# Mutating a nanobody against a cyanobacterial DUF309 protein

The helical site on this DUF309 domain-containing protein from Cyanophyceae mixes acidic, basic and hydrophobic side chains. A binder must cover the nonpolar surface while compensating the charged groups it strips of water.

Target sequence: MPSSSFWQGVTQFNQQQFYDCHDTFEELWMEAPIYDRAFYQGLLQIAVGCYHLSNSNWRGAVILLGEGMGRLEKYEPFYYQVNVSQLLDESNQLLDQLKEIGEEEIINWVEHFQATSLPKIVTVKEENNDS

Starting nanobody: QVQLVESGGGLVQAGGSLRLSCAASGFTLSTYSTYWYRQAPGKEREWVAAIQLLPPKIRYADSVKGRFTISRDNAKNTVYLQMNSLKPEDTAVYYCNVFDLGGGYGGTEYWGQGTQVTVSA

Here is the predicted structure of the unmutated complex.
């Protein structure tokens, strides 16, 4: 079950504090039960991919987005109240854009990139108040 | 080519000490976060200790805190695990692992082949 540290990591991700986010998810990853290890690694890899993008590191962004998405696939559609399918869809859209522009154009692309195009970790609202 | 080689394992009585080494070749160890893991027979591999780079800090699993010390010698490109006050529960194959989570190498992960530690009662 997710801890208060997990929700701290989600908040950091959504505030685009990707450096802090990766540290939080790495700590969770180190101690995770075997089934959850890939979940946390996938999340931290998407965060590090976004971090690399903000530093105009096209290769780091492409590699880590792809690897993180691959690790998250088995947790679709929802896991620990996270809408995993939406995170994967948004990450895939970003990855496709990066692959289309290529490494040579990354600096110019990042200068005009809107932060609202970065993936978000969307939580599933627990509306089940019925018994 | 990139390689991690653990050494220093062996048979030791409970209460004893061992020092494990993990020698890296083909890359500069100080540019990676470095981890020790262990796997006991019939159990999942578990994390033991870490030297994290971003931010720089040293971490230990609760089960070994106060007994184990991780360190790195950059001149020898080697990470160590000093294990004191050993218990039979510490019996496992010990692995070193490096992972670039925030450096410039795009998430490259390397594992050693492991070294056996056996602690007799």
């Amino acid at each position: 079950m997710p801890s208060s540290s997990f929700w701290q990591g989600v908040t950091q991700f959504n505030q685009q504090q990707f450096y802090d986010c990766h540290d939080t998810f790495e700590e969770l990853w180190m101690e995770a039960p075997i089934y959850d290890r890939a979940f946390y690694q996938g999340l931290l890899q998407i965060a590090v991919g976004c971090y690399h993008l903000s530093n105009s590191n096209w290769r780091g962004a492409v590699i880590l987005l792809g690897e993180g998405m691959g690790r998250l696939e088995k947790y679709e559609p929802f896991y620990y109240q996270v809408n995993v399918s939406q995170l994967l869809d948004e990450s895939n859209q970003l990855l496709d854009q990066l692959k289309e522009i290529g490494e040579e154009e990354i600096i110019n692309w990042v200068e005009h990139f809107q932060a609202t195009s970065l993936p978000k970790i969307v939580t599933v609202k627990e509306e089940n108040n019925d018994s | 080519q990139v390689q991690l080689v653990e050494s220093g394992g062996g048979l030791v009585q409970a209460g004893g000490s061992l020092r494990l080494s993990c020698a890296a070749s083909g890359f500069t160890l100080s540019t990676y976060s470095t981890y020790w893991y262990r796997q006991a027979p019939g159990k999942e591999r578990e994390w033991v200790a870490a030297i994290q780079l971003l931010p720089p800090k040293i971490r230990y699993a609760d089960s070994v805190k106060g007994r184990f010390t991780i360190s790195r010698d950059n001149a020898k490109n080697t990470v160590y695990l000093q294990m004191n006050s050993l218990k039979p529960e510490d019996t496992a194959v010990y692995y070193c692992n490096v992972f670039d989570l925030g450096g410039g190498y795009g998430g490259t992960e390397y594992w050693g082949q492991g070294t056996q530690v056996t602690v007799s009662a």

Every structure and binding outcome here is computed, with no experimental measurement behind it. Numbering is sequential along each chain and follows no antibody scheme. Each design adds one nanobody mutation to the running best and is compared with it.

## Arginine in place of Asp100

Arginine in place of Asp100, in CDR3, is predicted to boost binding and is carried forward. Neither residue contacts the target steadily, although binder Tyr37 gains a hydrogen bond to the backbone of target Met30, and binder Phe99 meets target Leu44. Removing a negative charge near an acid-rich surface may be what helps.

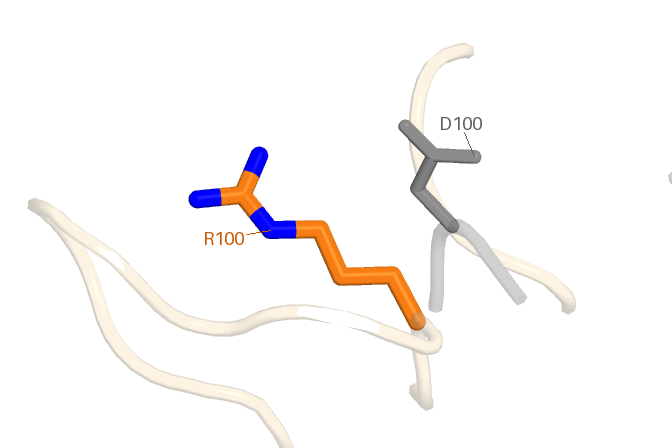
Arginine (orange) in place of Asp100 (gray), with no target residue (blue in other close-ups) near enough to draw. Only one of the repeated predictions is pictured each time, with dashes for its possible hydrogen bonds; some don't hold up in repeat predictions, and the text doesn't count them.

## Serine in place of Thr108

The calculation favors serine in place of Thr108, in CDR3, making this the running best. Threonine only grazes the target, whereas serine hydrogen-bonds to target Arg71. Binder Arg100 also gains a salt bridge with target Glu67, suggesting that losing a methyl group lets the loop settle closer.

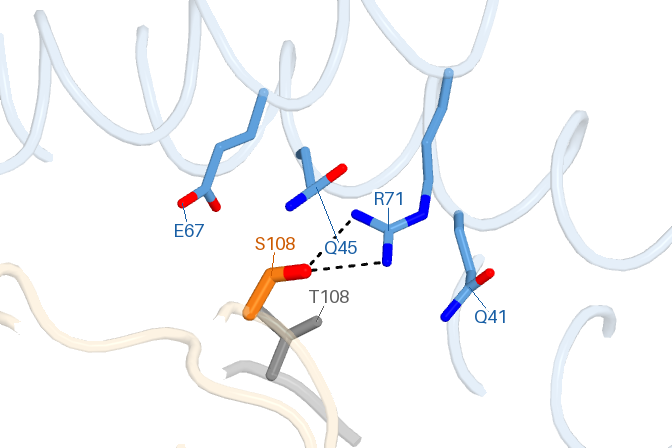
Serine in place of Thr108, with target Gln41, Gln45, Glu67 and Arg71.

## Tyrosine in place of Leu54

Tyrosine in place of Leu54, in CDR2, is predicted to diminish binding sharply and is dropped. The backbone hydrogen bond to target His22 survives, but packing against that residue disappears, as does the salt bridge to target Glu67. The larger, flat ring probably fits less well than leucine.

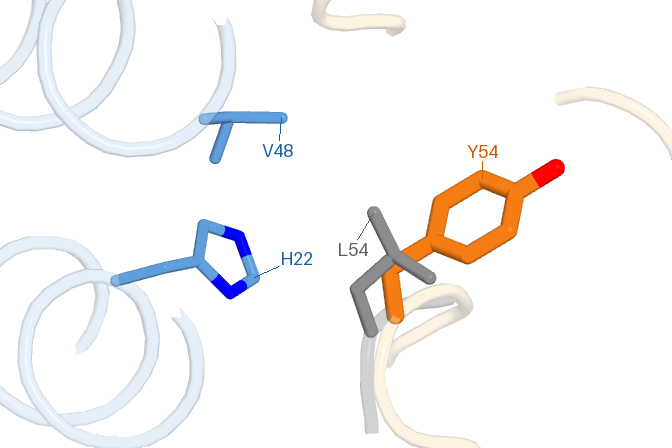
Tyrosine in place of Leu54, with target His22 and Val48.

## Tryptophan in place of Tyr35

In CDR1, tryptophan in place of Tyr35 is strongly disfavored by the calculation, so tyrosine stays. Tyrosine hydrogen-bonds to target Glu26 and rests against target Trp29 and Met30. The variant cannot be placed reliably, perhaps because indole is bulkier and lacks the hydroxyl.

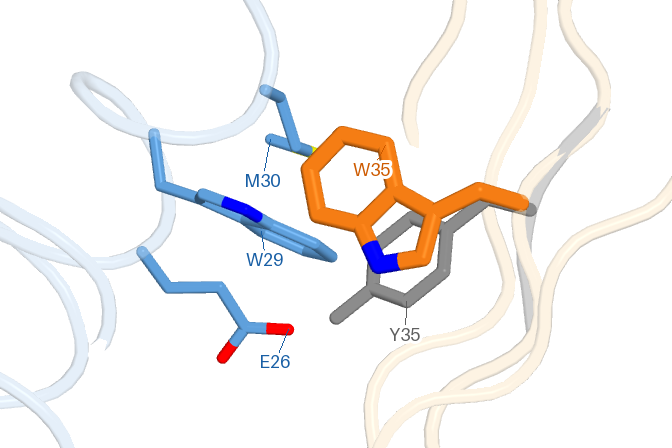
Tryptophan in place of Tyr35, overlaid on the earlier pose, with target Glu26, Trp29 and Met30.

## Tyrosine in place of Arg59

Tyrosine in place of the binder's Arg59, in CDR2, is predicted to be highly deleterious and is discarded. Arginine forms salt bridges with target Asp23 and Glu27. A neutral ring cannot reproduce them, which may explain why no dependable binding geometry emerges.

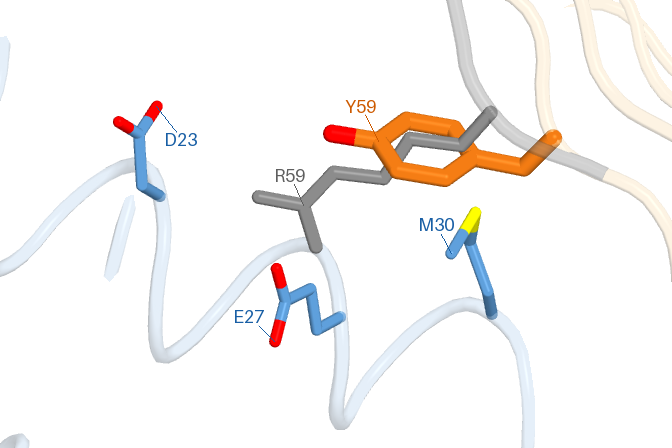
Tyrosine in place of binder Arg59, with target Asp23, Glu27 and Met30.

## Alanine in place of Pro55

Alanine in place of Pro55, in CDR2, is predicted to be beneficial and joins the running best. Contact with target Tyr19 persists, while that with target Asp23 is lost. Binder Leu54 gives up its backbone hydrogen bond but now lies against target Val48 and Tyr51, and binder Leu101 also reaches that valine. Releasing proline's constraint plausibly allows this hydrophobic packing.

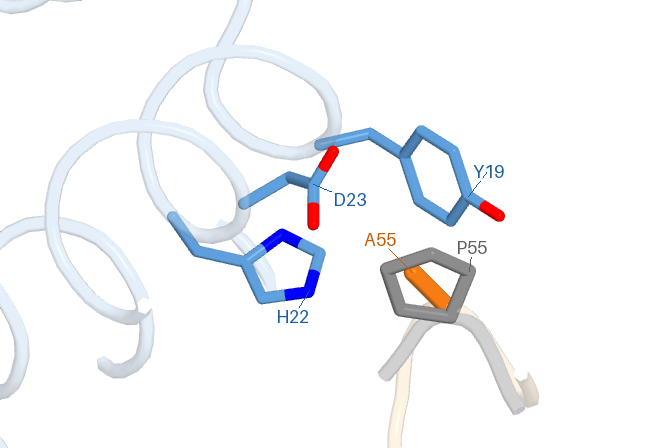
Alanine in place of Pro55, with target Tyr19, His22 and Asp23.

## Serine in place of Gly102

The calculation strongly disfavors serine in place of Gly102, in CDR3, and glycine remains. Glycine only brushes target His52 and Leu64. Serine adds a hydrogen bond to target Glu67, but binder Leu54 and Ala55 lose their packing against target Tyr51 and Tyr19, respectively. Accommodating a side chain here may disturb the wider fit.

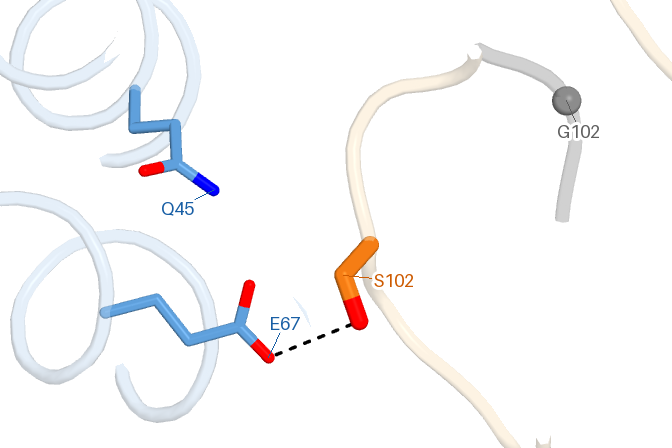
Serine in place of Gly102, with the old binder overlaid on the new pose, beside target Gln45 and Glu67.

## Lysine in place of Ala55

Lysine in place of Ala55 is predicted to diminish binding greatly and is not kept. It still touches target Tyr19 and adds a salt bridge with target Asp23, yet binder Trp47 loses target Glu31 and binder Arg100 loses target Glu67. The long side chain seems to cost more elsewhere than it gains locally.

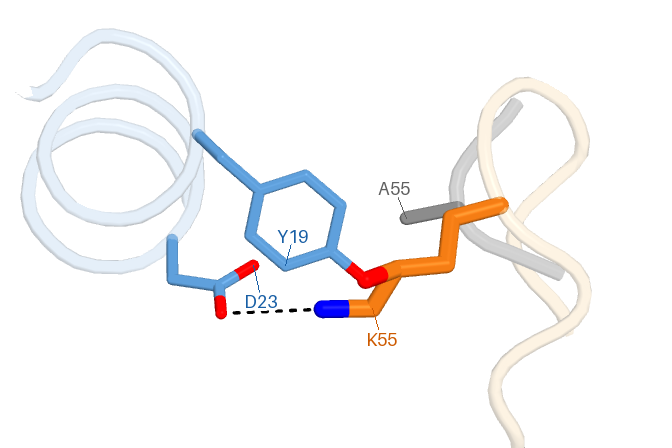
Lysine in place of Ala55, with the old binder overlaid on the new pose, beside target Tyr19 and Asp23.

## Serine in place of Tyr35

Serine in place of Tyr35 is predicted to be deleterious, leaving the running best unchanged. It loses target Glu26 and Trp29 and scarcely reaches target Met30. The nanobody shifts, and its Leu54 leaves target Val48 and Tyr51. A hydroxyl apparently needs the ring's reach and packing to serve here.

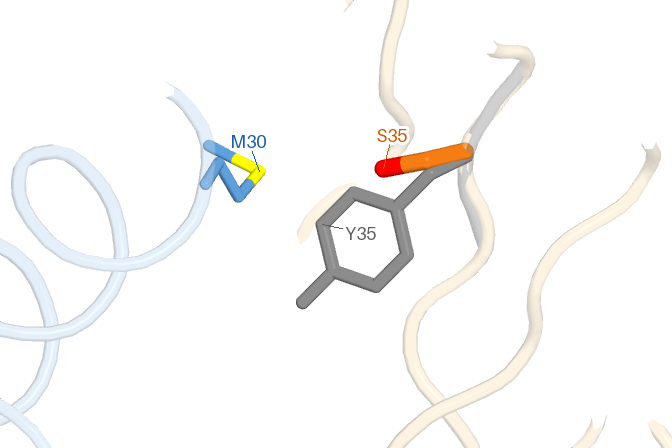
Serine in place of Tyr35, with the old binder overlaid on the new pose, beside target Met30.

## Tryptophan in place of Tyr35, with Ala55 present

Tryptophan in place of Tyr35, now on a binder carrying Ala55, is again strongly disfavored by the calculation and set aside. Once more, no trustworthy pose results. Alongside the serine result, this suggests that tyrosine's size suits the space between target Glu26, Trp29 and Met30.

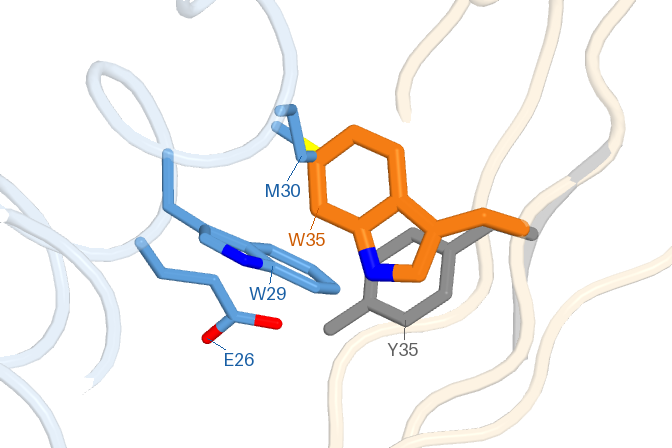
Tryptophan in place of Tyr35, superposed on the earlier pose, with target Glu26, Trp29 and Met30.

## Leucine in place of Phe99

Leucine in place of Phe99, in CDR3, is predicted to boost binding and is retained. It keeps contact with target Trp29 and Gln41 but gives up target Leu44 and Gln45. Binder Tyr37 gains a hydrogen bond to target Arg37, and binder Ala55 exchanges packing against target Tyr19 for a backbone hydrogen bond. The smaller side chain may let these polar groups align.

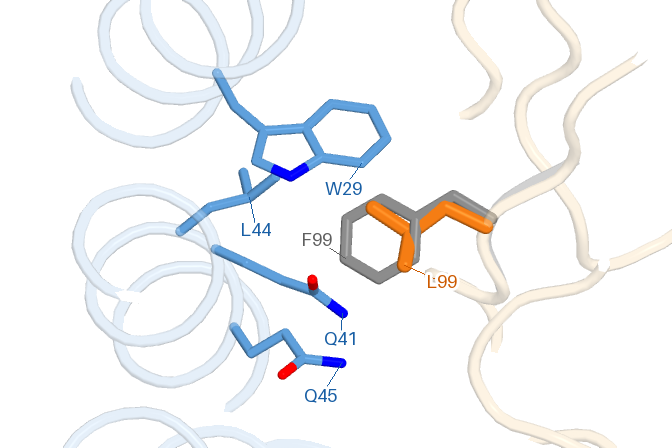
Leucine in place of Phe99, with target Trp29, Gln41, Leu44 and Gln45.

## Tryptophan in place of Leu101

Tryptophan in place of Leu101, in CDR3, is predicted to be very deleterious and is rejected. Leucine sits against target Leu44 and Val48, whereas tryptophan spreads across target Glu26, Trp29, Gln41, Leu44 and Gln45. Binder Ser33, Gln52 and Ala55 lose hydrogen bonds, so the bulky ring may displace polar partners.

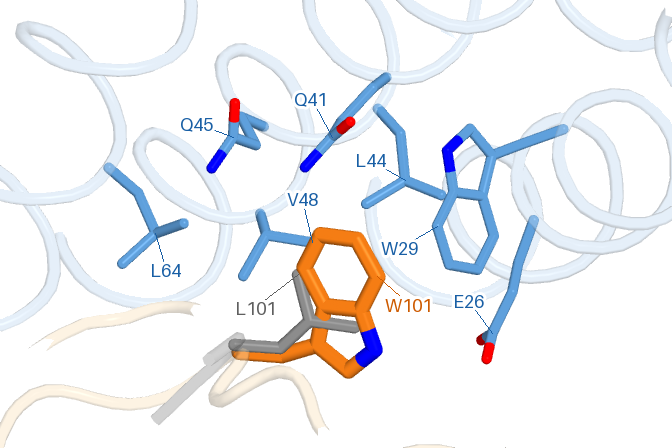
Tryptophan in place of Leu101, with target residues including Glu26, Trp29, Leu44 and Val48.

## Asparagine in place of Leu54

The calculation heavily disfavors asparagine in place of Leu54, so leucine stays. Leucine nestles among target His22, Val48 and Tyr51, while asparagine merely skims target Tyr19. Taken with the tyrosine result, this points to a need for both nonpolar character and moderate size.

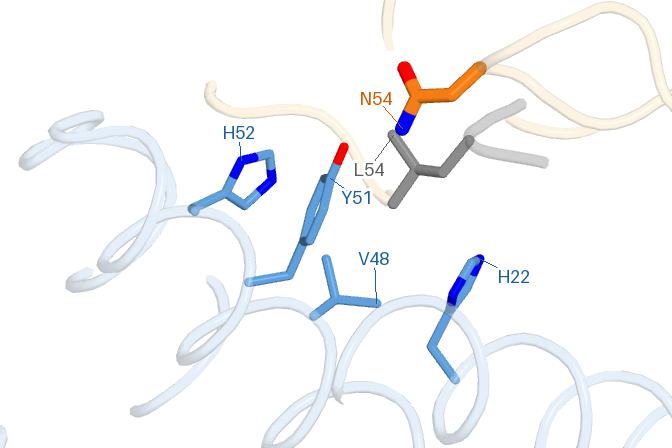
Asparagine in place of Leu54, with target His22, Val48, Tyr51 and His52.

## Tryptophan in place of Glu109

Tryptophan in place of Glu109, in CDR3, is predicted to diminish binding severely and is dropped. Glutamate forms a salt bridge with target Arg37. The variant's placement is too uncertain to distinguish the effect of lost charge from that of added bulk.

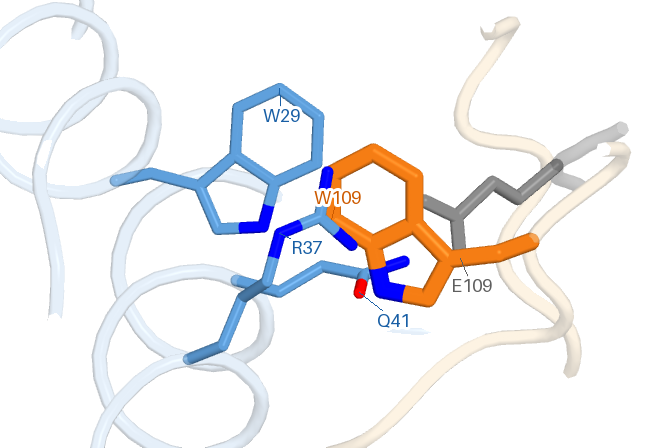
Tryptophan in place of Glu109, overlaid on the earlier pose, with target Trp29, Arg37 and Gln41.

## Asparagine in place of Arg100

Asparagine in place of Arg100 is predicted to be neutral, and the running best keeps arginine. The salt bridge to target Glu67 disappears, while binder Ser108 gains contacts with target Gln41 and Glu67. The bridge thus looks dispensable, consistent with the earlier benefit coming from removing aspartate.

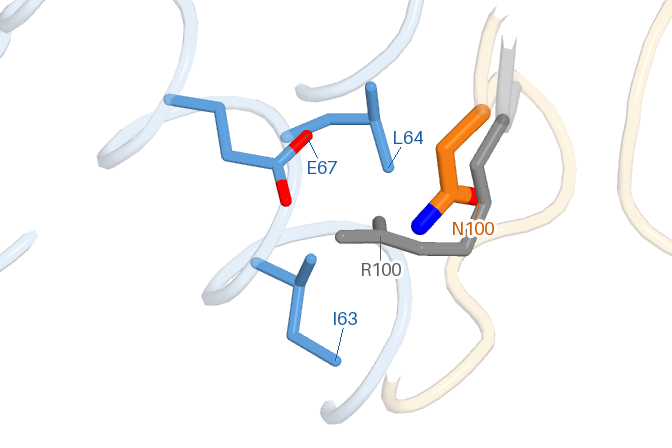
Asparagine in place of Arg100, with target Ile63, Leu64 and Glu67.

## Glycine in place of Ala55

Glycine in place of Ala55 leaves predicted binding about the same and is not adopted. The backbone hydrogen bond to target Tyr19 gives way to a glancing contact. Small size may matter more here than any particular interaction.

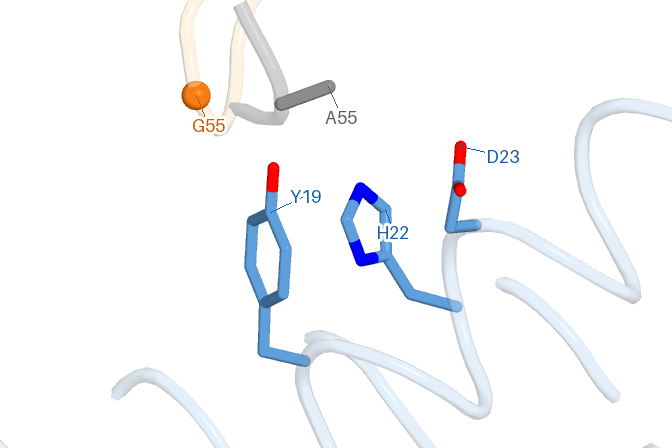
Glycine in place of Ala55, with target Tyr19, His22 and Asp23.

## What this target wants from a binder

The best design overall combines Ala55, Leu99, Arg100 and Ser108, and the calculation favors it over the starting nanobody by a wide margin, with a confidently modelled interface.

Final sequence: QVQLVESGGGLVQAGGSLRLSCAASGFTLSTYSTYWYRQAPGKEREWVAAIQLLAPKIRYADSVKGRFTISRDNAKNTVYLQMNSLKPEDTAVYYCNVLRLGGGYGGSEYWGQGTQVTVSA

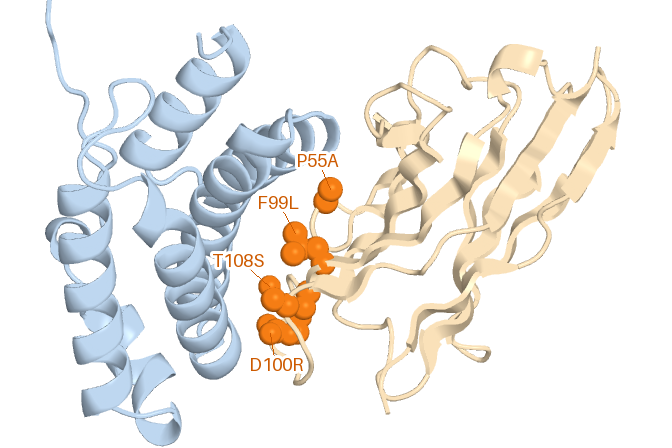
The final complex, with the target pale blue, the binder pale orange and the mutated side chains as orange spheres.

The predictions favor complementing the target's acidic Asp23, Glu26 and Glu27 with positive charges at binder Lys57 and Arg59 and hydrogen bonds from binder Ser33, Tyr35 and Gln52. Target Arg37 pairs with an acidic partner, binder Glu109. Among these binder positions, only 35, 59 and 109 are tested by mutation.

For nonpolar contact, the models favor binder Tyr35 against target Trp29 and Met30, and leucines at binder positions 54, 99 and 101. They also prefer small residues at several binder loop positions: alanine or glycine at 55, glycine at 102 and serine at 108. Position 100 accepts arginine or asparagine.

The calculations argue against larger aromatics at binder positions 35, 54, 99 and 101, small polar substitutes at 35 and 54, aspartate at 100, and aromatic replacements for the charges at 59 and 109. They also disfavor adding a salt bridge or hydrogen bond at the expense of the surrounding fit.